The starting design is an antibody Fv set against a DUF2922 domain-containing protein from Bacillota. It sits along a target helix and the neighbouring strands and loops, held almost entirely by its heavy-chain loops. All structures and binding outcomes here come from computation, and none has been measured.

The target: MNMPEIKATMVFERADGKKSTVSVSDADPAVTAAELNSAMDLILAKNVFAPDNNEFVKKISGKLISTTTQDFEMSV

The starting design: VH: EVQLVESGGGLVQPGGSLRLSCAASGFTLSFYVTHWVRQAPGKGLEWVAYIFAAVDRIDYADSVKGRFTISADTSKNTAYLQMNSLRAEDTAVYYCSREVVDSFGFGYDFYWGQGTLVTVSS VL: DIQMTQSPSSLSASVGDRVTITCRASQAIGKYGAWYQQKPGKAPKLLIYAASNLASGVPSRFSGSGSGTDFTLTISSLQPEDFATYYCQSYYGSYTFGQGTKVEIK

In silico complex, binder last:
């Protein structure tokens, strides 16, 4: 039995009106919507994705995607 | 509970290399800015580098550019500082820390680990 | 890079005294100034962020003020546990600490 793998996707609106998605793999299994919202606020506060003068200006949406993989050991 | 645990410090000769680890638990490291900050014995705090893994952003202090590399392994929830071409002035306690801020400025925190000692001496 | 010049480098004070520490940034950093307390053998502890906001769990005798280049940390009535070294920090674009102020018992 494997623990679920959590992927976060965070969608932002840019200053030019276009949308950008930021993805995080291997999120902590105990991750919450509040933690995701806080991460999005930090990204806006640091404005780290403005290399082309198209700063993120607001949060659009966030998702936590849970994937469970069950491996079976197959006998000969 | 939020924890940061630094490891990998030790004694190394000038010109040598060392890799420090910052193991995070209780939160997803990639969602935050992770810093390395150092303090030489009897001296003040000196910022070294940060990584914001969610957005692939890295920066270094001028004093370490070209010699140190910060990275993260998201599957291990751990940040690393690879230190090459070490010099006596790199002798310090190295702290990792987590920076959190919201867009309204209500929730700022610069949470620190316990530090790991690096001694560069012949 | 932003330089943070902290004053004084040390001071002696008695319990109950009002203590003021100042910090000047080499360029305007808006409200992105912070203050830390550090005791020997311990990691720094955040006191003030965004120039004037008290961090969680910090006693109300600590206060901060300033904007732009000039920042002040004030301890209104010094307590025995407040004898420590204090650092200002810019976190505007770059992350720079002042050289520290040691507050000692008189």
């Amino acid at each position: 039995m494997n623990m679920p793998e959590i992927k976060a996707t965070m969608v932002f609106e840019r200053a030019d009106g276009k949308k950008s998605t930021v993805s995080v793999s291997d999120a902590d299994p105990a991750v919450t919507a509040a933690e995701l919202n806080s991460a999005m606020d930090l990204i806006l506060a640091k404005n780290v994705f403005a290399p082309d003068n198209n700063e993120f200006v607001k949060k659009i949406s966030g998702k936590l995607i849970s994937t469970t993989t069950q491996d079976f050991e197959m006998s000969v | 509970e939020v924890q940061l645990v630094e490891s990998g410090g030790g004694l190394v000769q000038p010109g040598g290399s060392l890799r420090l680890s910052c193991a995070a638990s209780g939160f997803t490291l990639s969602f935050y800015v992770t810093h390395w900050v150092r303090q030489a014995p009897g001296k003040g705090l000196e910022w070294v580098a940060y990584i914001f893994a969610a957005v692939d952003r890295i920066d270094y202090a001028d004093s370490v550019k070209g010699r140190f590399t910060i990275s993260a392994d998201t599957s291990k929830n751990t940040a690393y500082l690879q230190m090459n071409s070490l010099r006596a002035e790199d002798t310090a306690v190295y702290y990792c820390s987590r920076e959190v801020v919201d867009s309204f400025g209500f929730g700022y925190d610069f949470y620190w680990g316990q530090g790991t000692l690096v001694t560069v001496s012949s | 890079d932003i330089q943070m010049t902290q004053s004084p480098s040390s001071l002696s004070a008695s319990v109950g005294d009002r203590v003021t520490i100042t910090c000047r940034a080499s360029q305007a950093i808006g409200k992105y100034g912070a203050w830390y307390q550090q005791k020997p053998g311990k990691a720094p502890k955040l006191l003030i962020y965004a120039a004037s906001n008290l961090a969680s769990g910090v006693p109300s005798r600590f206060s901060g003020s300033g904007s732009g280049t000039d920042f002040t940390l004030t301890i209104s009535s010094l307590q025995p546990e407040d004898f420590a070294t204090y650092y200002c920090q810019s976190y505007y674009g770059s992350y720079t600490f002042g050289q520290g102020t040691k507050v000692e018992i008189k």

Numbering is sequential along each chain, not by an antibody scheme. In CDR-H1, heavy-chain Thr28 hydrogen-bonds to target Asp28 and Glu35, and heavy-chain Phe31 lies in a hydrophobic patch between strands and helix. In CDR-H2, heavy-chain Phe52 rests on target Leu42 and Ile43. Target Lys46 forms a salt bridge with heavy-chain Glu99 and a hydrogen bond with light-chain Tyr95. Each round changes the best design so far, called the template.

## Round 1: three loops

What happens with heavy-chain Phe52→Leu and Asp102→Leu, plus light-chain Tyr95→Phe? Predicted affinity falls sharply, and no reliable pose emerges. The changes remove the ring on target Leu42 and Ile43, a charge grazing target Asp41, and the hydroxyl bonded to target Lys46. Their separate effects are unknown, and the template stays.

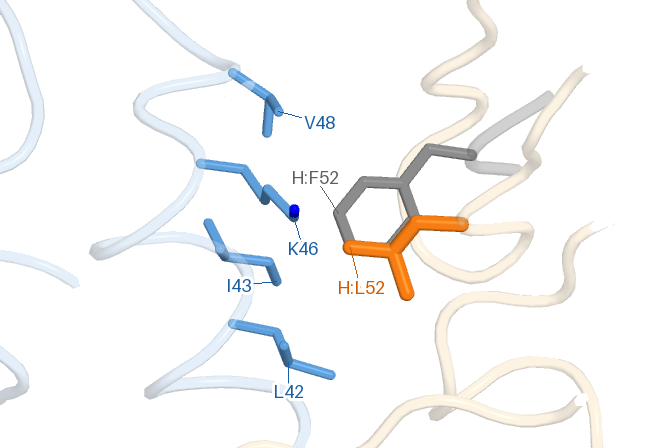
Heavy-chain Phe52→Leu, with the old side chain gray, the new one orange, and target Leu42, Ile43, Lys46 and Val48 blue. Dashes in these pictures mark polar contacts in a single prediction; only those that persist from model to model count as bonds in the text.

## Round 2: a hydroxyl

How does heavy-chain Phe52→Tyr fare alone? It is predicted to destabilize the complex severely and is dropped. There is no dependable pose to inspect, but the only addition is a hydroxyl, which suggests that the site by target Leu42 and Ile43 has little tolerance for extra length or polarity.

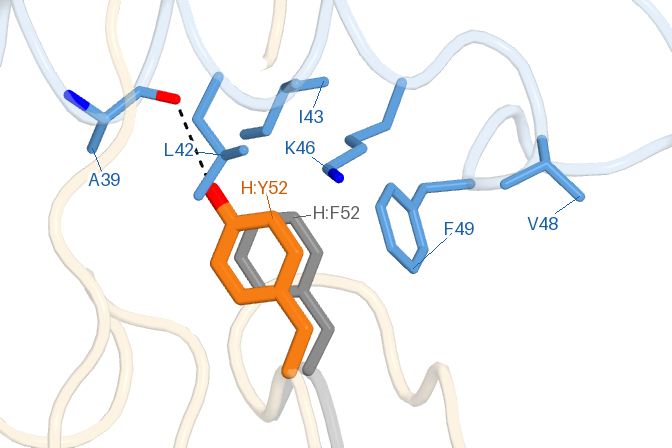
Heavy-chain Phe52→Tyr beside target Ala39, Leu42, Ile43 and Lys46.

## Round 3: two leucines

What do heavy-chain Arg57→Leu and Gly105→Leu do? Predicted affinity rises, and both enter the template. In CDR-H2, Arg57 touched target Val48, whereas leucine reaches target Phe49 too, a plausible match for this hydrophobic loop. In CDR-H3, Leu105 makes no lasting contact, though nearby heavy-chain Ser103 gains a hydrogen bond to target Asp41. Either change could be responsible.

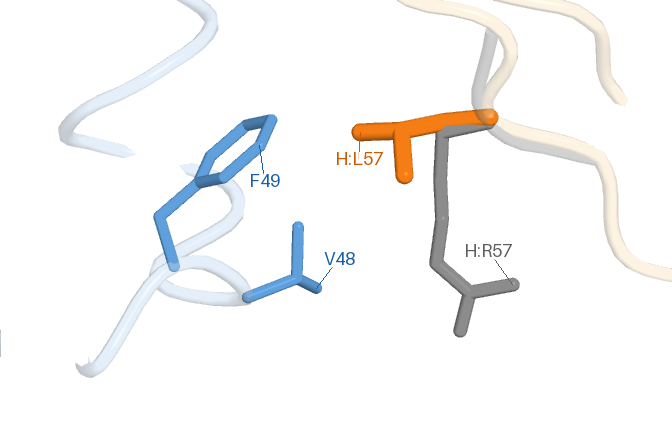
Heavy-chain Arg57→Leu by target Val48 and Phe49, with the old binder laid onto the new pose.

## Round 4: charges in CDR-H1

What follows from heavy-chain Phe27→Arg and Tyr32→Lys? The design ranks far lower, so neither is kept. Arg27 forms a salt bridge with target Glu35, which the phenylalanine only brushed. But Lys32 loses the tyrosine's packing on target Glu35, Ser38 and Leu42, the pose moves, and heavy-chain Thr28 loses its hydrogen bonds to target Glu35. One salt bridge apparently cannot repay all that.

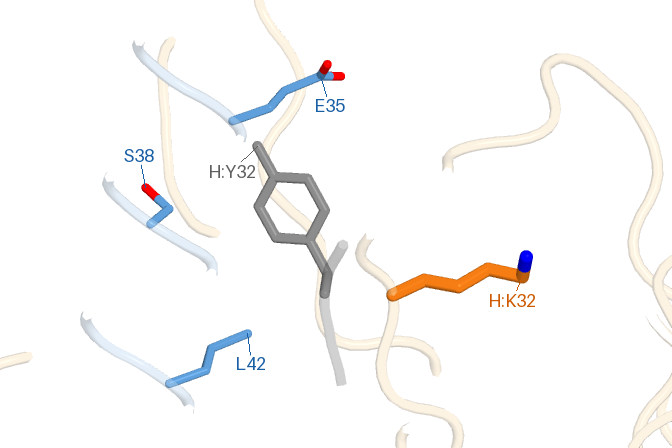
Heavy-chain Tyr32→Lys near target Glu35, Ser38 and Leu42.

## Round 5: a longer polar side chain

How does heavy-chain Ser30→Gln turn out? It is predicted to boost binding and joins the template. Serine had no stable contact here, while glutamine hydrogen-bonds to the backbone of target Asp26 and Asp28 and lies against target Ala27. Its extra length probably brings the amide within reach of this loop. Heavy-chain Thr28 also gains packing on target Ala30 and Glu35.

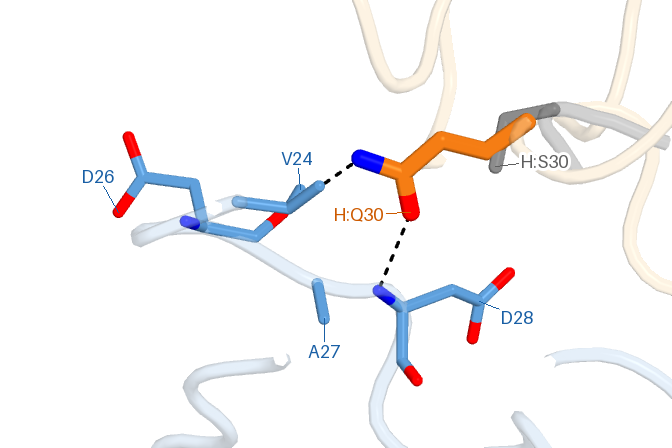
Heavy-chain Ser30→Gln beside target Asp26, Ala27 and Asp28.

## Round 6: a ring and an amide

What about heavy-chain Thr28→Tyr with Glu99→Gln? The pair is expected to hurt badly, gives no trustworthy pose and is discarded. Thr28 nestles among target Asp28, Ala30, Val31 and Glu35, where a ring may not fit. Glu99, here touching target Leu42, loses the charge that originally paired with target Lys46. Either could matter.

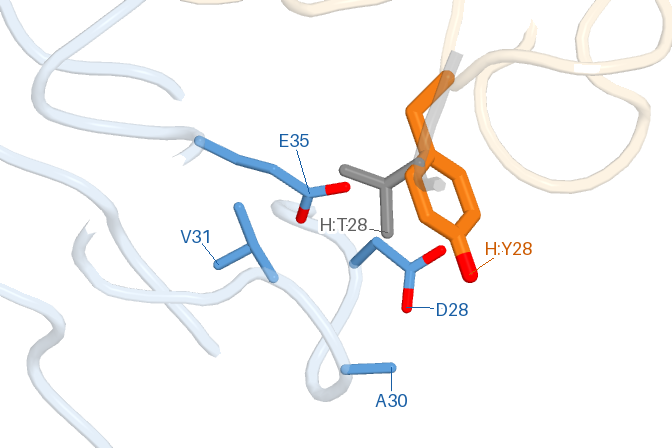
Heavy-chain Thr28→Tyr among target Asp28, Ala30, Val31 and Glu35.

## Round 7: along CDR-H1

Where do heavy-chain Leu29→Phe, Gln30→Ser and Val33→Ala lead? Predicted affinity falls steeply, and the template stands. Position 29 has no regular target contact either way, and Ala33 only skims target Leu42 and Lys46, where valine packed. Ser30 gives up the backbone bonds to target Asp26 and Asp28, a likely contributor given round 5.

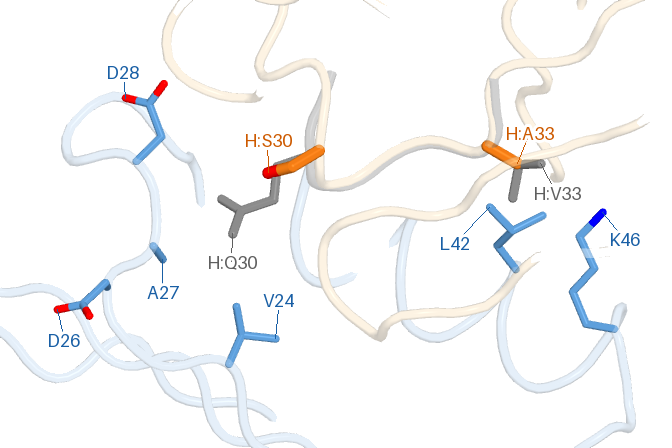
Heavy-chain Gln30→Ser and Val33→Ala, with target Asp26, Asp28, Leu42 and Lys46.

## Round 8: CDR-H1 and CDR-H2

What comes of heavy-chain Thr28→Arg, Phe52→Trp and Val55→Ser? They are predicted to diminish binding greatly, with no convincing pose, and none is kept. Arginine and tryptophan may crowd sites that suited smaller residues, while serine replaces a nonpolar contact with target Ile43 and Phe49. The blame cannot be divided.

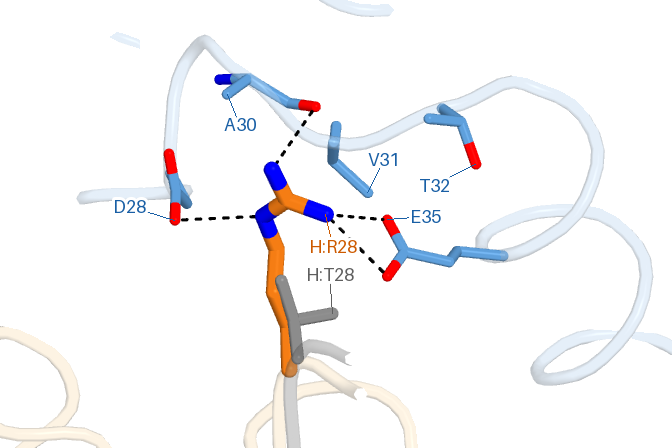
Heavy-chain Thr28→Arg near target Asp28, Ala30, Val31 and Glu35.

## Round 9: position 33 and CDR-H3

What is the effect of heavy-chain Val33→Ala, Gly107→Arg and Phe110→Leu? Together they are predicted to stabilize the complex, and all three enter the template. Arg107 lies on target Leu42 and Ala45, which glycine did not engage, and heavy-chain Leu105 now meets target Asp41 and Ala45.

This added coverage of the helix may outweigh both the arginine's closeness to positive target Lys46 and the thinner contact at Ala33. Position 110 has no persistent contact in either form. Val33→Ala also appeared in round 7, so it cannot be judged apart from its companions.

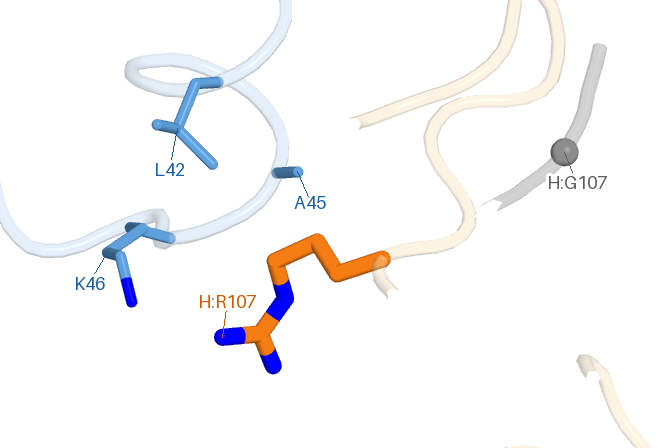
Heavy-chain Gly107→Arg by target Leu42, Ala45 and Lys46, with the old binder laid onto the new pose.

## Round 10: CDR-L2

What does light-chain Ala55→Gln do? Predicted affinity is essentially unchanged, and so the template stays. Neither side chain engages the target, which probably explains the indifference.

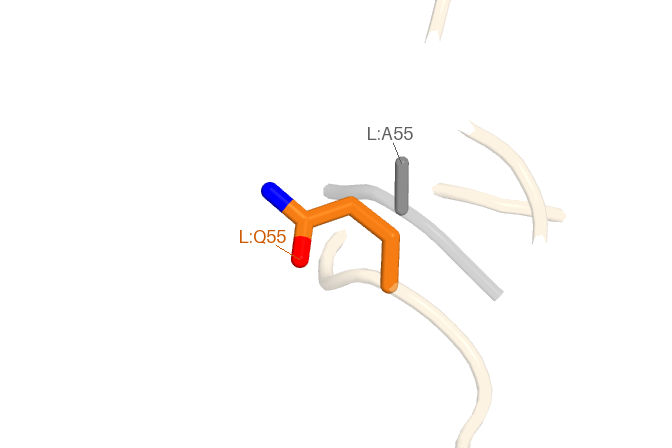
Light-chain Ala55→Gln, with no target residue close enough to draw.

## Round 11: two polar residues

How do heavy-chain Phe31→Ser and Ala33→Gln fare? The design ranks much lower, lacks a reliable pose and is set aside. Phe31 fills the patch formed by target Ala8, Val24, Ala27, Val31, Leu36 and Ala39, which serine could hardly cover. That is a likely cause, though Gln33 might also crowd target Leu42 and Lys46.

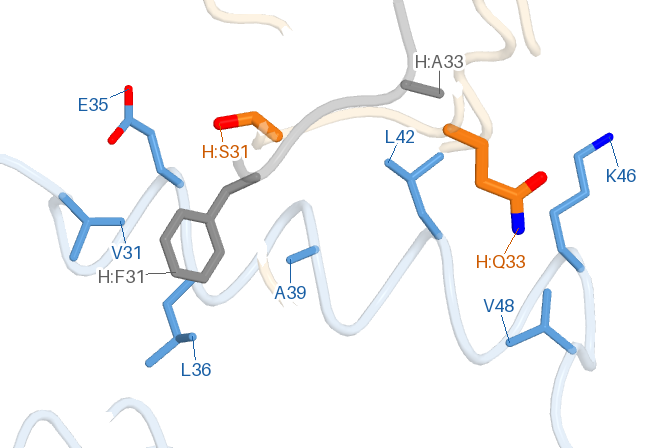
Heavy-chain Phe31→Ser and Ala33→Gln, with target Val31, Leu36, Ala39, Leu42 and Lys46.

## Round 12: positions 30 and 105

What happens with heavy-chain Gln30→Ser and Leu105→Val? They are expected to hurt, and the template holds. Serine again loses the bonds to the target loop. The shorter valine no longer holds target Asp41, Leu44 and Ala45 as leucine did, so both changes appear to cost reach.

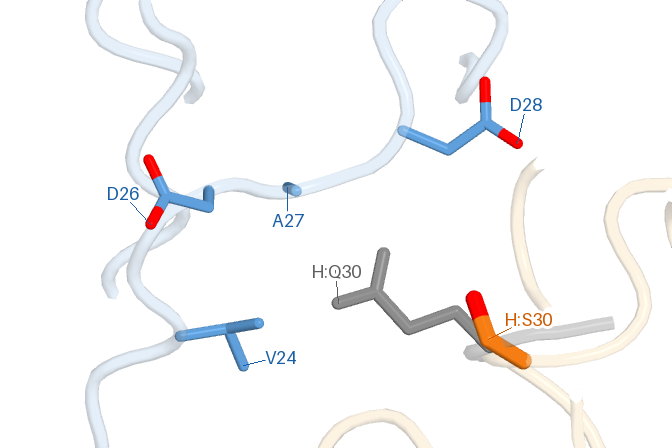
Heavy-chain Gln30→Ser beside target Asp26, Ala27 and Asp28.

## Round 13: reshaping CDR-H2

What about heavy-chain Phe52→Gln with Leu57→Ile? Predicted affinity falls a long way, and both are dropped. Gln52 keeps target Leu42 but loses Ala39 and Ile43, while Ile57 keeps target Val48 but loses Phe49. Heavy-chain Leu105 and Arg107 shed helix contacts too, suggesting that a poorer fit here loosens CDR-H3.

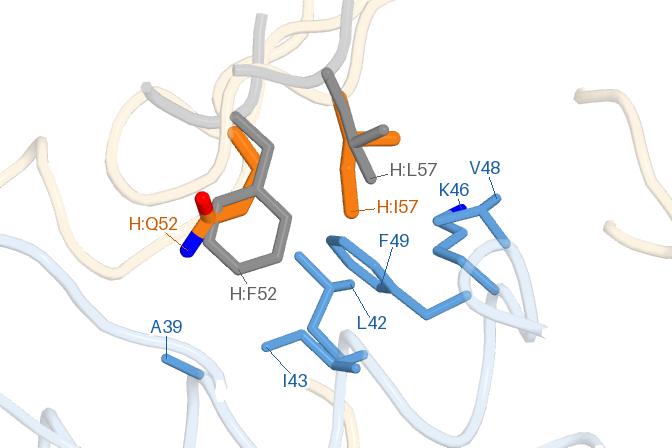
Heavy-chain Phe52→Gln and Leu57→Ile, with target Ala39, Leu42, Ile43, Val48 and Phe49.

## Round 14: serine and glycine

How does heavy-chain Gln30→Ser do alongside Leu105→Gly? The pair is predicted to diminish binding sharply and is not kept. The loop bonds vanish again, and glycine only grazes target Ala45. Round 12 differs only in having valine at 105 and suffers less, so a side chain there may support the loop's shape as well as touch the target.

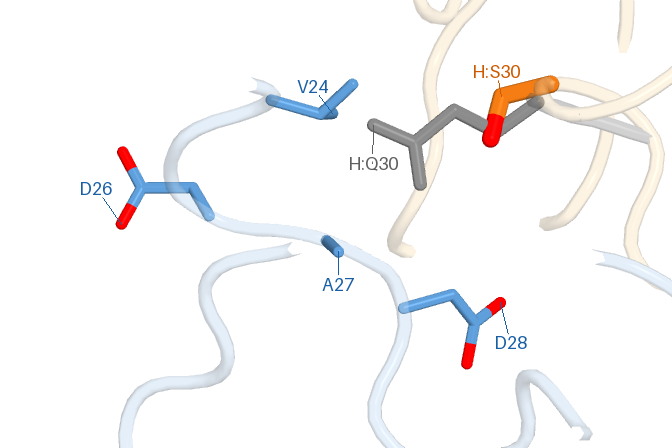
Heavy-chain Gln30→Ser near target Val24, Asp26, Ala27 and Asp28.

## Round 15: charges in CDR-H2

What do heavy-chain Tyr50→Glu and Leu57→Arg bring? The design ranks about level, leaving the template in place. Glu50 replaces tyrosine's packing on target Lys46 with a salt bridge, while Arg57 touches target Val48 but gives up Phe49. A gain and a loss may cancel, or both may be minor.

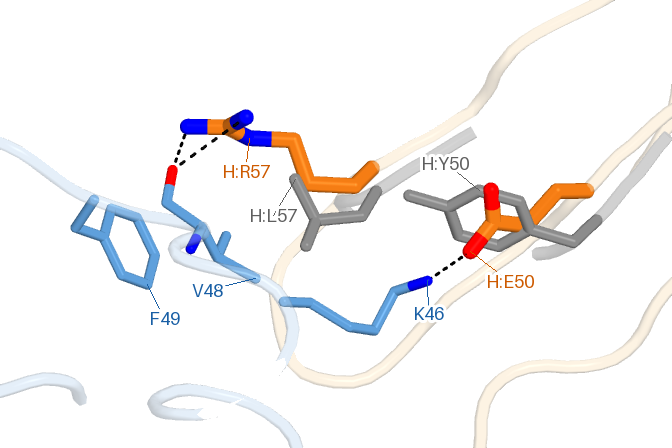
Heavy-chain Leu57→Arg and Tyr50→Glu, with target Lys46, Val48 and Phe49.

## Round 16: two aliphatic residues

What follows from heavy-chain Phe27→Val and Phe52→Leu? They are predicted to destabilize the complex greatly, and neither is carried forward. Leu52 retains target Ala39 and Leu42 but misses Ile43, and Val27 loses a faint touch on target Glu35. The pose shifts, costing heavy-chain Thr28 its packing on target Asp28, Ala30 and Val31. As round 4 also altered Phe27 and moved the pose, that ring may help shape CDR-H1.

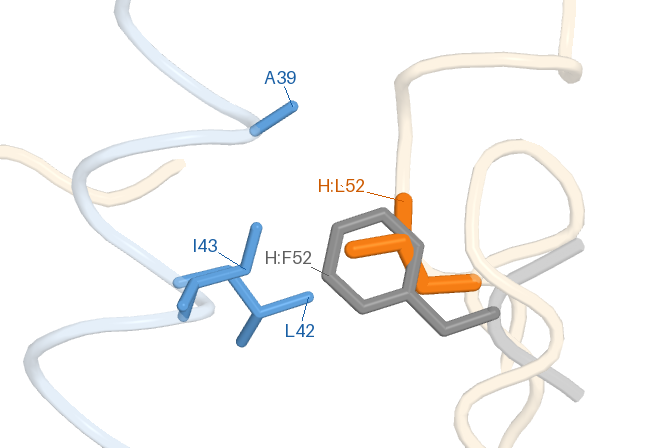
Heavy-chain Phe52→Leu beside target Ala39, Leu42 and Ile43.

## Round 17: two aspartates

How do heavy-chain Val100→Asp and light-chain Tyr32→Asp turn out? Predicted affinity rises, and both join the template. Neither position, in CDR-H3 and CDR-L1 respectively, has a lasting target contact before or after, so the contacts do not explain the gain.

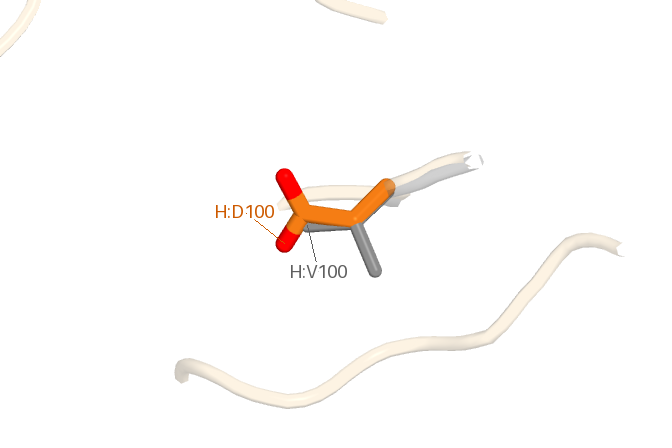
Heavy-chain Val100→Asp, with no target residue close enough to draw.

## The resulting design

The round 17 design is the best overall, ranking far higher than the start, with a confidently predicted interface. It carries heavy-chain Ser30→Gln, Val33→Ala, Arg57→Leu, Val100→Asp, Gly105→Leu, Gly107→Arg and Phe110→Leu, plus light-chain Tyr32→Asp.

Its sequence: VH: EVQLVESGGGLVQPGGSLRLSCAASGFTLQFYATHWVRQAPGKGLEWVAYIFAAVDLIDYADSVKGRFTISADTSKNTAYLQMNSLRAEDTAVYYCSREDVDSFLFRYDLYWGQGTLVTVSS VL: DIQMTQSPSSLSASVGDRVTITCRASQAIGKDGAWYQQKPGKAPKLLIYAASNLASGVPSRFSGSGSGTDFTLTISSLQPEDFATYYCQSYYGSYTFGQGTKVEIK

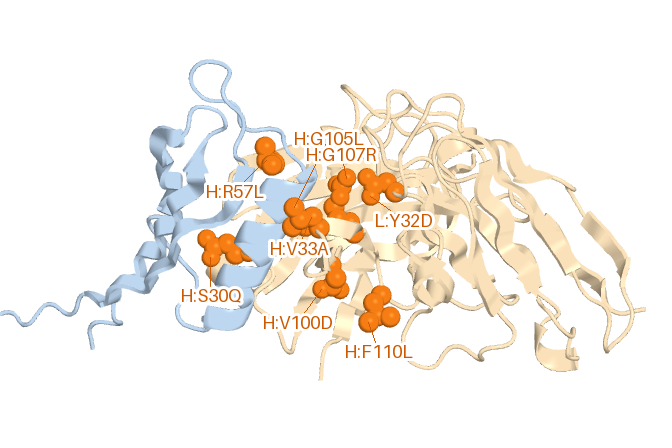
The whole final complex, with the target pale blue, the binder pale orange and the changed side chains as orange spheres.

## What this target wants

The predictions favor two phenylalanine anchors: heavy-chain Phe31 between the target's strands and helix, and heavy-chain Phe52 on target Ala39, Leu42 and Ile43. Every design replacing either ranks far lower, though only Phe52→Tyr is tested alone.

At the target loop around Asp28, they favor small, polar heavy-chain Thr28 and the longer Gln30, whose backbone hydrogen bonds accompany the only gain from a single change. Further along, heavy-chain Val55 and Leu57 cover target Ile43, Val48 and Phe49, although arginine at 57 is tolerated alongside Glu50. Heavy-chain Leu105 and Arg107 supply side chains long enough to lie on the helix around target Ala45. Target Lys46 is met by an acid and a hydroxyl, from heavy-chain Glu99 and light-chain Tyr95.

The predictions argue against bulk at heavy-chain position 28, shortening positions 30 or 105, adding polarity at the anchors, and gaining a salt bridge at the expense of established packing and hydrogen bonds.